The surface covered by this nanobody is made up of helices, a strand and nearby loops, with hydrophobic side chains lying among polar and acidic ones. It belongs to a SKP1 component POZ domain-containing protein from Vitrella brassicaformis.

Target sequence: MIKVQSADGELVEIPLEAARRSNVVKGILEGASDESQITLPIDAHLLNMVFHKYCGHYAGREIPVIKPPLQSTDHIGEVLLLEREVLGTADRQELYQVMKAADCLDLQSLLQLTYAAMACHIRFDQTGPAVALSKRSRLVKL

Starting nanobody: EVQLVESGGGVVQPGGSLRLSCVASRIISRNYLMAWYRQTPGNQRDWLATIFNERAINYADSVKGRFTVSRDNAKNTVYLQMNSLRPEDTALYYCRDLRGGYWGQGTLVTVSS

Co-folded model of the target and the binder:
């Protein structure tokens, strides 16, 4: 476990394996003792989402590469379900905050997931139920 | 491509001070996550410090208390103030854009009597 001081002044302990998935934290740890406290410009809630929830889901496993599925509704659904399973953000603002945290930490797999999920949310909203269209209402048969 | 240019290296006596600068020559949007490293011949580059902002700075134990990192975002510049220099601080000093992974060419610091 390593100790991290958050931007909001909390002390958060995170597993070493999880910390090493961040290229920024990994670089810091190369020059630090295991007794060192690391200061990150990220609130404690987001540190917990990133290092406990996301990294905990993939503990001891390789994280798969995720590409944004911009062309197919099947891929949109797959990305959104994955984000819910591994991260489970409450809303799109929280997802955006996690994306900014991933960028700050240079945690590329999480950045890819959050970016893809943001893009999928935007695309899903644009392709939502056809029921709201006036005279040209059509039921999409699956 | 981002180019990083270090400067301020030179020859200084033990106990002396130097201030290194790292300027991003073409791209400024990513300079908020910068680090300093150093390298001696035949060794890997050693991390020294990382700066996110003025309130989120981390130092290697070997330089804590002697080195101070700071930044001037208007000039896209990160500084390394090195005090109480020792002969073992002799090295080629690099800045690095941690997000992009880019390295500068380095500036040589020699601490010798």
């Amino acid at each position: 476990m390593i100790k991290v001081q958050s931007a909001d002044g909390e002390l958060v302990e995170i597993p070493l394996e999880a910390a090493r998935r961040s290229n920024v934290v990994k670089g810091i740890l190369e020059g630090a003792s295991d007794e060192s406290q690391i200061t990150l410009p990220i609130d404690a809630h987001l540190l917990n989402m990133v290092f406990h929830k996301y990294c905990g889901h993939y503990a001891g496993r390789e994280i798969p590469v995720i590409k944004p599925p911009l062309q197919s509704t099947d891929h949109i659904g797959e990305v959104l379900l994955l984000e819910r399973e591994v991260l489970g953000t409450a809303d799109r603002q929280e997802l955006y905050q996690v994306m900014k945290a991933a960028d700050c930490l240079d945690l590329q797999s999480l950045l890819q997931l959050t970016y893809a999920a943001m893009a999928c949310h935007i695309r899903f909203d644009q392709t939502g139920p056809a029921v709201a269209l006036s005279k040209r209402s059509r039921l999409v048969k699956l | 491509e981002v180019q990083l240019v270090e400067s301020g290296g030179g020859v200084v006596q033990p106990g002396g001070s130097l201030r290194l600068s790292c300027v991003a020559s073409r791209i400024i949007s990513r300079n908020y996550l910068m680090a300093w490293y150093r390298q001696t011949p035949g060794n890997q580059r050693d991390w020294l410090a990382t700066i996110f902002n003025e309130r989120a700075i981390n130092y290697a134990d070997s330089v804590k208390g002697r080195f101070t990192v700071s930044r001037d975002n208007a000039k896209n510049t990160v500084y390394l103030q090195m005090n109480s220099l020792r002969p073992e601080d002799t090295a080629l000093y690099y800045c690095r854009d941690l997000r992009g992974g880019y390295w500068g060419q380095g500036t040589l610091v020699t601490v010798s009597s």

All structures and binding outcomes here are computed predictions, and none is measured. Residues are numbered sequentially along each chain, without an antibody numbering scheme. Each variant is made from, and compared with, the best design so far, called the working design.

## Position 32 in CDR1

Q: What happens when Y32W enlarges an aromatic side chain on the binder?

A: Predicted affinity is lower. Tyr32 has no steady contact with the target, yet with tryptophan the nanobody cannot be placed confidently. The contacts do not explain this, and tyrosine stays.

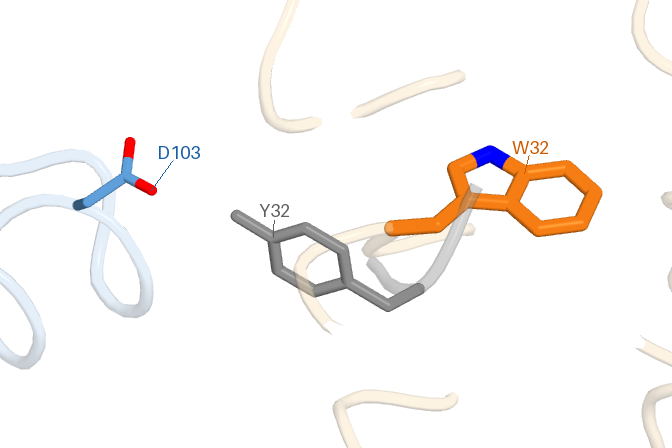
Y32W is laid onto the earlier pose near the target's Asp103, with the old side chain gray, the new one orange and the target residue blue. These views use one predicted model apiece and draw its polar contacts as dashes; the discussion ignores those that don't recur across predictions.

## Position 58 in CDR2

Q: How does the binder fare with N58D, which turns an amide into an acid?

A: The variant is predicted to bind more weakly, so Asn58 remains. The asparagine rests against the target's Ile28 and Ile38 and hydrogen bonds to the backbone of Thr39. With aspartate, the complex is too uncertain to show what becomes of these contacts.

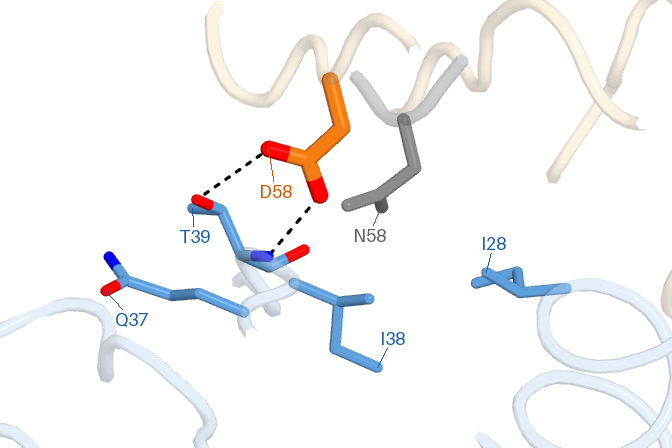
N58D is shown beside the target's Ile28, Gln37, Ile38 and Thr39.

## Position 99 in CDR3

Q: What does R99V, a small hydrophobic residue in place of a long basic one, do?

A: Predicted binding is weaker, and the mutation is dropped. The binder's Arg99 lies against the target's Asp103 and forms a salt bridge with it. Valine has no charge to offer, which may be why no reliable binding arrangement emerges.

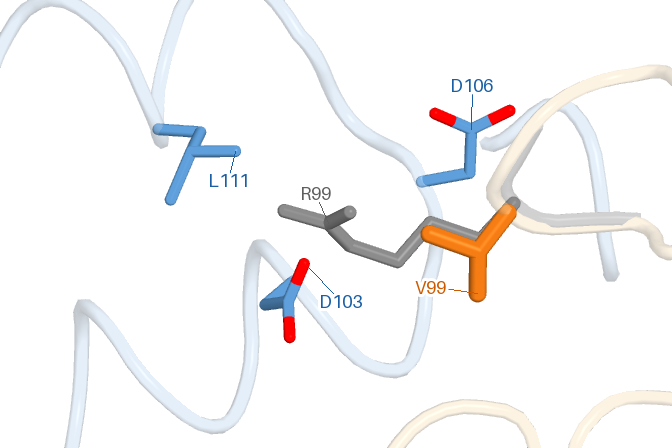
R99V is overlaid on the earlier pose with the target's Asp103, Asp106 and Leu111.

## Position 33 in CDR1

Q: L33I moves a side chain's branch closer to the backbone. What follows?

A: Predicted affinity is higher, and L33I enters the working design. Leucine and isoleucine both touch Val24 on a target helix. Isoleucine may fit that hydrophobic spot more snugly, though the contacts alone do not explain the gain.

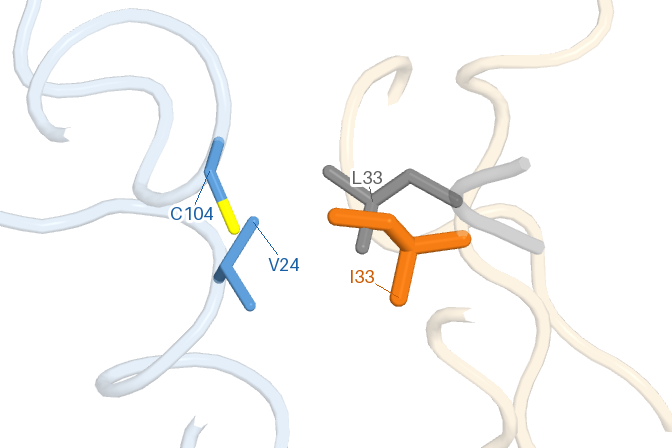
L33I appears with the target's Val24 and Cys104.

## Position 52 in CDR2

Q: What comes of F52S, which exchanges an aromatic ring for a hydroxyl?

A: The variant scores far below the working design, which keeps Phe52. That ring sits among the target's Val24, Ile28, Leu40, Pro41 and Cys104. Small, polar serine probably leaves this hydrophobic patch uncovered, and the variant has no dependable modelled position.

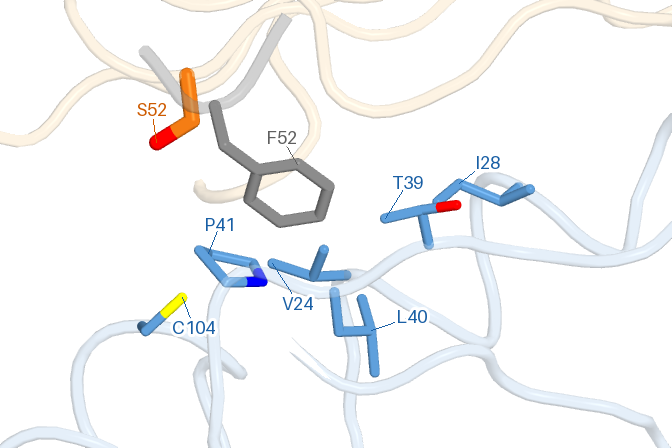
F52S is superimposed on the earlier pose among the target's Val24, Ile28, Leu40, Pro41 and Cys104.

## Proline at 99

Q: How does the binder respond to R99P?

A: It is predicted to bind more weakly, so arginine stays. Proline cannot form the salt bridge to the target's Asp103, and its ring may also restrict the shape of CDR3. The resulting complex is too uncertain to separate these effects.

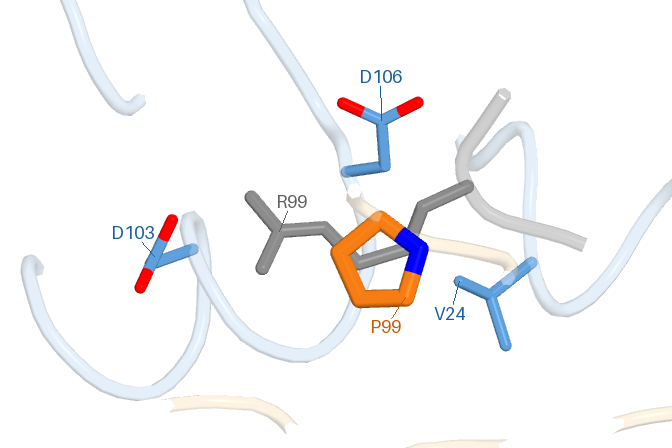
R99P is drawn with the target's Val24, Asp103 and Asp106.

## Lysine at 99

Q: And R99K, which swaps one basic side chain for another?

A: Predicted binding is stronger, and R99K joins L33I in the working design. Lys99 keeps the salt bridge to the target's Asp103, settles against that residue and adds a hydrogen bond to its backbone. Its compact charged tip may fit here better than arginine's broad one. Elsewhere, the binder's Asp61 gains a hydrogen bond to the target's Ser33, while the binder's Asn58 loses its packing against the target's Thr39.

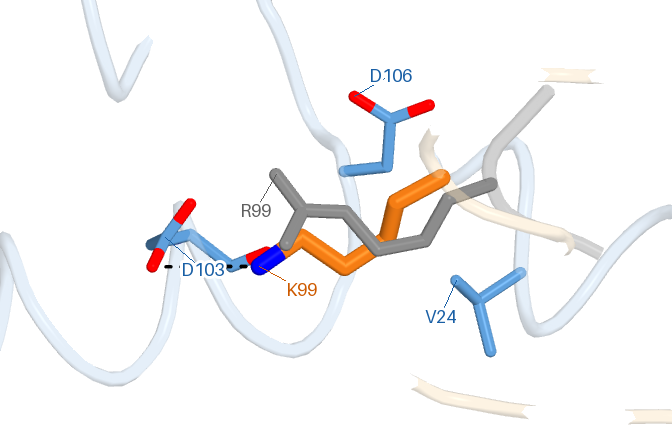
R99K is seen alongside the target's Val24, Asp103 and Asp106.

## Aspartate at 58

Q: With Ile33 and Lys99 now in the binder, what does N58D do?

A: Predicted affinity is much higher, and the mutation is carried forward. Asn58 touches the target's Ile38 and hydrogen bonds to the backbone of Thr39. Asp58 gives up Ile38, keeps the backbone bond, and both packs against Thr39 and hydrogen bonds to its side chain.

The wider interface shifts too. The binder's Tyr37 and Trp47 gain hydrogen bonds to the target's backbone at Gly27 and Gly31, respectively, and its Arg96 gains a salt bridge to the target's Glu30. The binder's Phe52 and Asp61 lose their respective contacts with Ile28 and Ser33. Since this same mutation lowers predicted affinity in the starting design, its effect appears to depend on L33I, R99K or both.

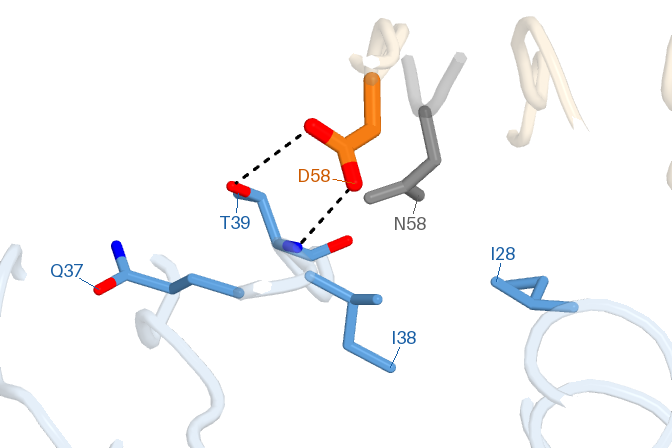
N58D is shown next to the target's Ile28, Gln37, Ile38 and Thr39.

## Tyrosine at 58

Q: What if D58Y puts an aromatic ring at the same place?

A: Predicted affinity is about the same, and the working design retains Asp58. Tyrosine gives up the hydrogen bonds to the target's Thr39 and instead lies along Thr39, Leu40 and Pro41. The binder's Asn31 gains a hydrogen bond to the target's Asp103, while its Trp47 and Thr50 lose touch with the target's Ala32 and Ile28, respectively. The new contacts plausibly offset the lost ones.

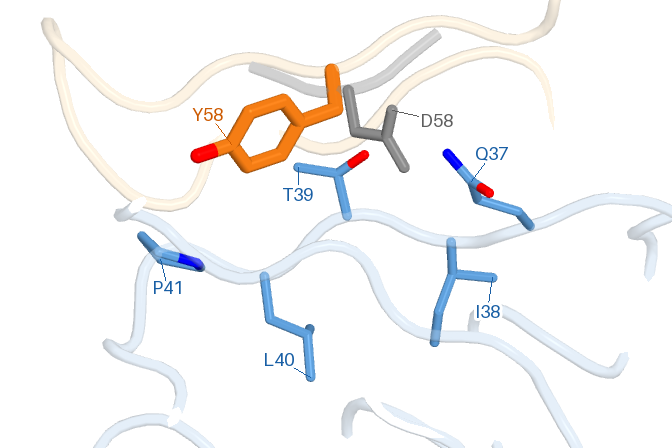
D58Y appears beside the target's residues Gln37 through Pro41.

## Position 55 in CDR2

Q: R55G removes a binder side chain altogether. What is the result?

A: Predicted binding is essentially unchanged, and the mutation is not adopted. Neither arginine nor glycine makes steady contact with the target, which is consistent with a position outside the interface.

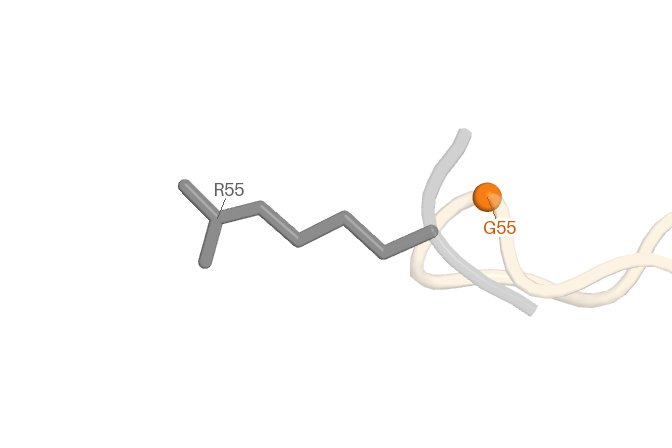
R55G is shown with no target residue close enough to draw.

## Isoleucine at 52

Q: How does F52I, a branched aliphatic chain in place of the ring, compare?

A: Predicted affinity is far lower, so Phe52 stays. In the working design its ring covers the target's Leu40, Pro41 and Cys104, whereas the isoleucine variant yields no trustworthy complex. Hydrophobic character alone seems insufficient here.

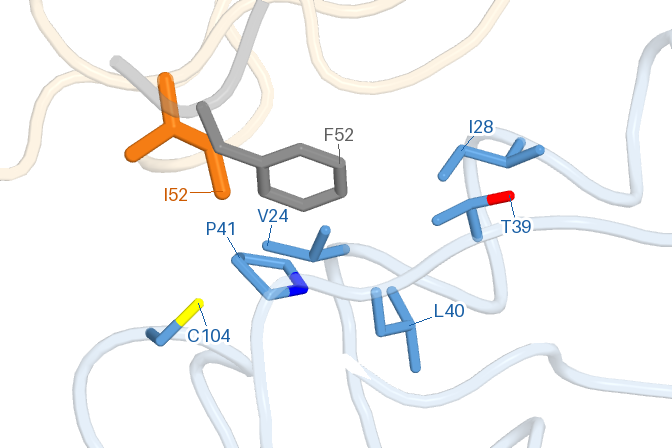
F52I is laid onto the earlier pose near target residues including Leu40, Pro41 and Cys104.

## Position 96 in CDR3

Q: What is the effect of R96L, which replaces a charged side chain with a nonpolar one?

A: The variant is predicted to bind much more weakly and is set aside. The binder's Arg96 forms a salt bridge with Glu30 on a target helix, which leucine cannot do. The variant has no convincing placement, suggesting that this charge pair helps hold the nanobody in position.

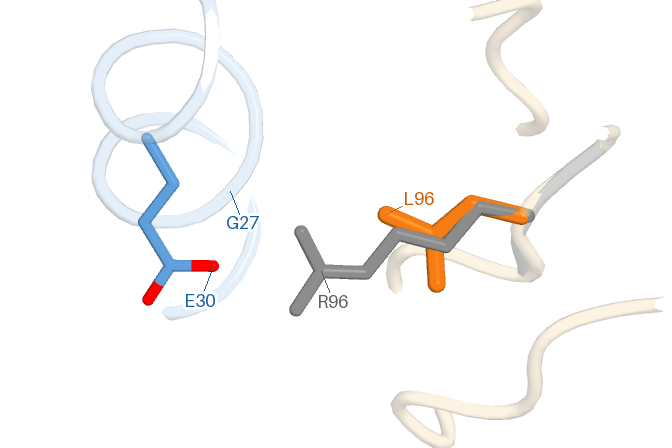
R96L is overlaid on the earlier pose by the target's Gly27 and Glu30.

## Tyrosine at 99

Q: Where does K99Y leave the binder?

A: It scores far below the working design, and lysine is kept. Lys99 engages both the charge and the backbone of the target's Asp103, and by now also touches Cys104 and Asp106. A bulky, neutral ring is probably a poor match for this acidic site, though the variant's own contacts are unresolved.

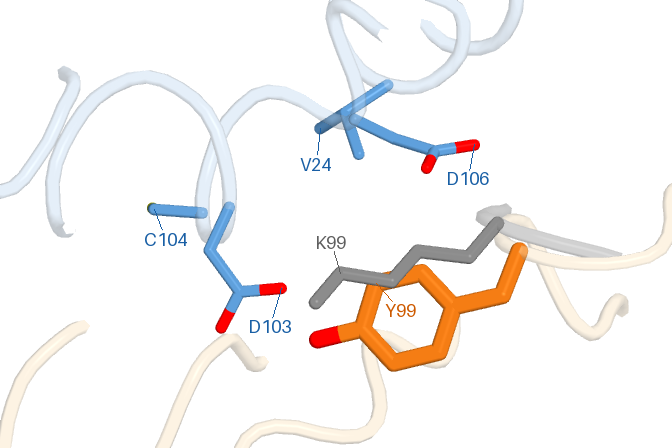
K99Y is superimposed on the earlier pose with the target's Val24, Asp103, Cys104 and Asp106.

## Leucine at 52

Q: What about F52L, another hydrophobic substitution in CDR2?

A: Predicted binding is far weaker, and phenylalanine remains. Its packing against the target's Leu40, Pro41 and Cys104 gives way to an uncertain complex. Taken with serine and isoleucine, this suggests that the patch needs the ring's reach or its flat face.

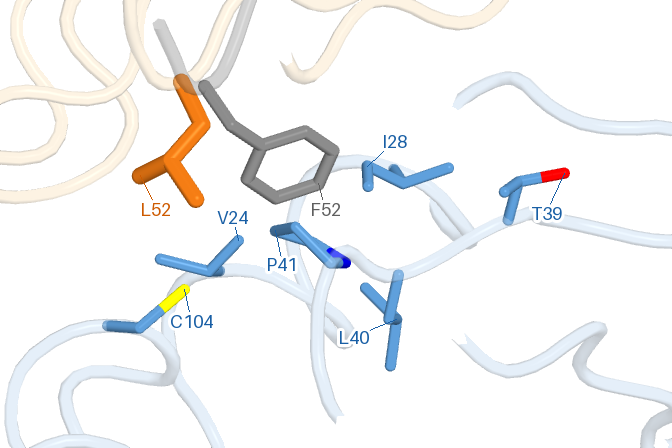
F52L is placed on the earlier pose among the target's Val24, Ile28, Leu40, Pro41 and Cys104.

## Histidine at 99

Q: K99H exchanges an amine for an imidazole ring. How does it fare?

A: Predicted affinity is much lower, and the working design is unchanged. Histidine is shorter than lysine and mostly uncharged at neutral pH, so it probably cannot maintain the salt bridge and backbone hydrogen bond to the target's Asp103. No clear binding arrangement is predicted.

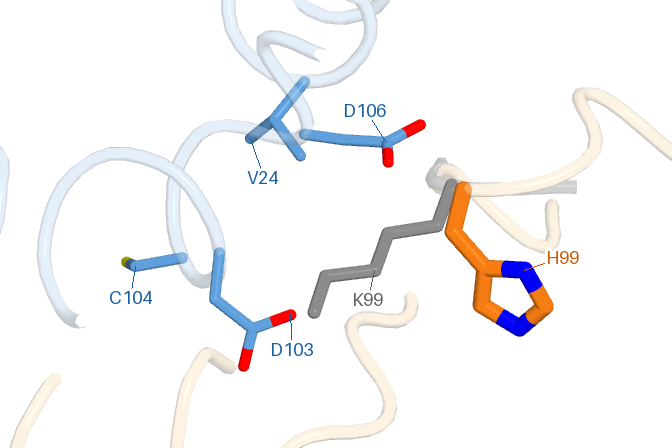
K99H is laid onto the earlier pose beside the target's Val24, Asp103, Cys104 and Asp106.

## What this target wants

The best design overall carries L33I, N58D and R99K. It is predicted to bind far more tightly than the starting nanobody, and its interface is modelled with confidence.

Final nanobody: EVQLVESGGGVVQPGGSLRLSCVASRIISRNYIMAWYRQTPGNQRDWLATIFNERAIDYADSVKGRFTVSRDNAKNTVYLQMNSLRPEDTALYYCRDLKGGYWGQGTLVTVSS

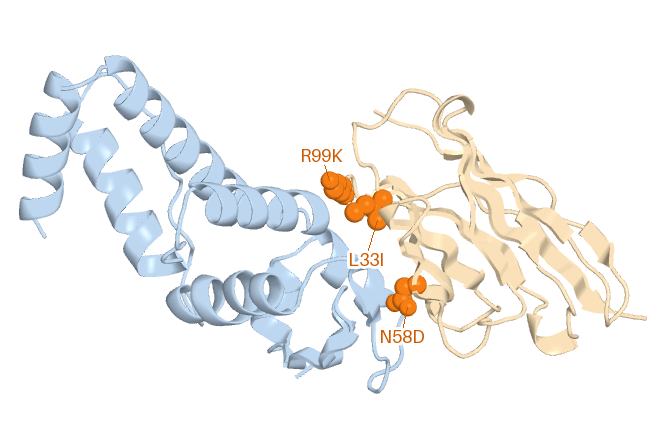
The whole final complex has the target in pale blue and the binder in pale orange, with the side chains that differ from the start as orange spheres.

The predictions favor a hydrophobic center supported by positive charges. At the center, the binder's Phe52 covers the target's Leu40, Pro41 and Cys104, and isoleucine is preferred to leucine at binder position 33, against the target's Val24. The binder's Trp47, Thr50 and Leu98 also pack around the target's Ile28, although no variant tests them. The charges are the binder's Arg96, paired with the target's Glu30, and its Lys99, paired with the target's Asp103, where lysine scores above arginine.

Binder position 58, beside the target's strand, depends on context. With Ile33 and Lys99 present, hydrogen-bonding aspartate and aromatic tyrosine do about equally well, although aspartate lowers predicted affinity in the starting design. The binder's Arg55 side chain appears dispensable.

The predictions disfavor small or aliphatic replacements for Phe52, uncharged residues at binder positions 96 and 99, and tryptophan at 32, even though the tyrosine there makes no steady contact with the target.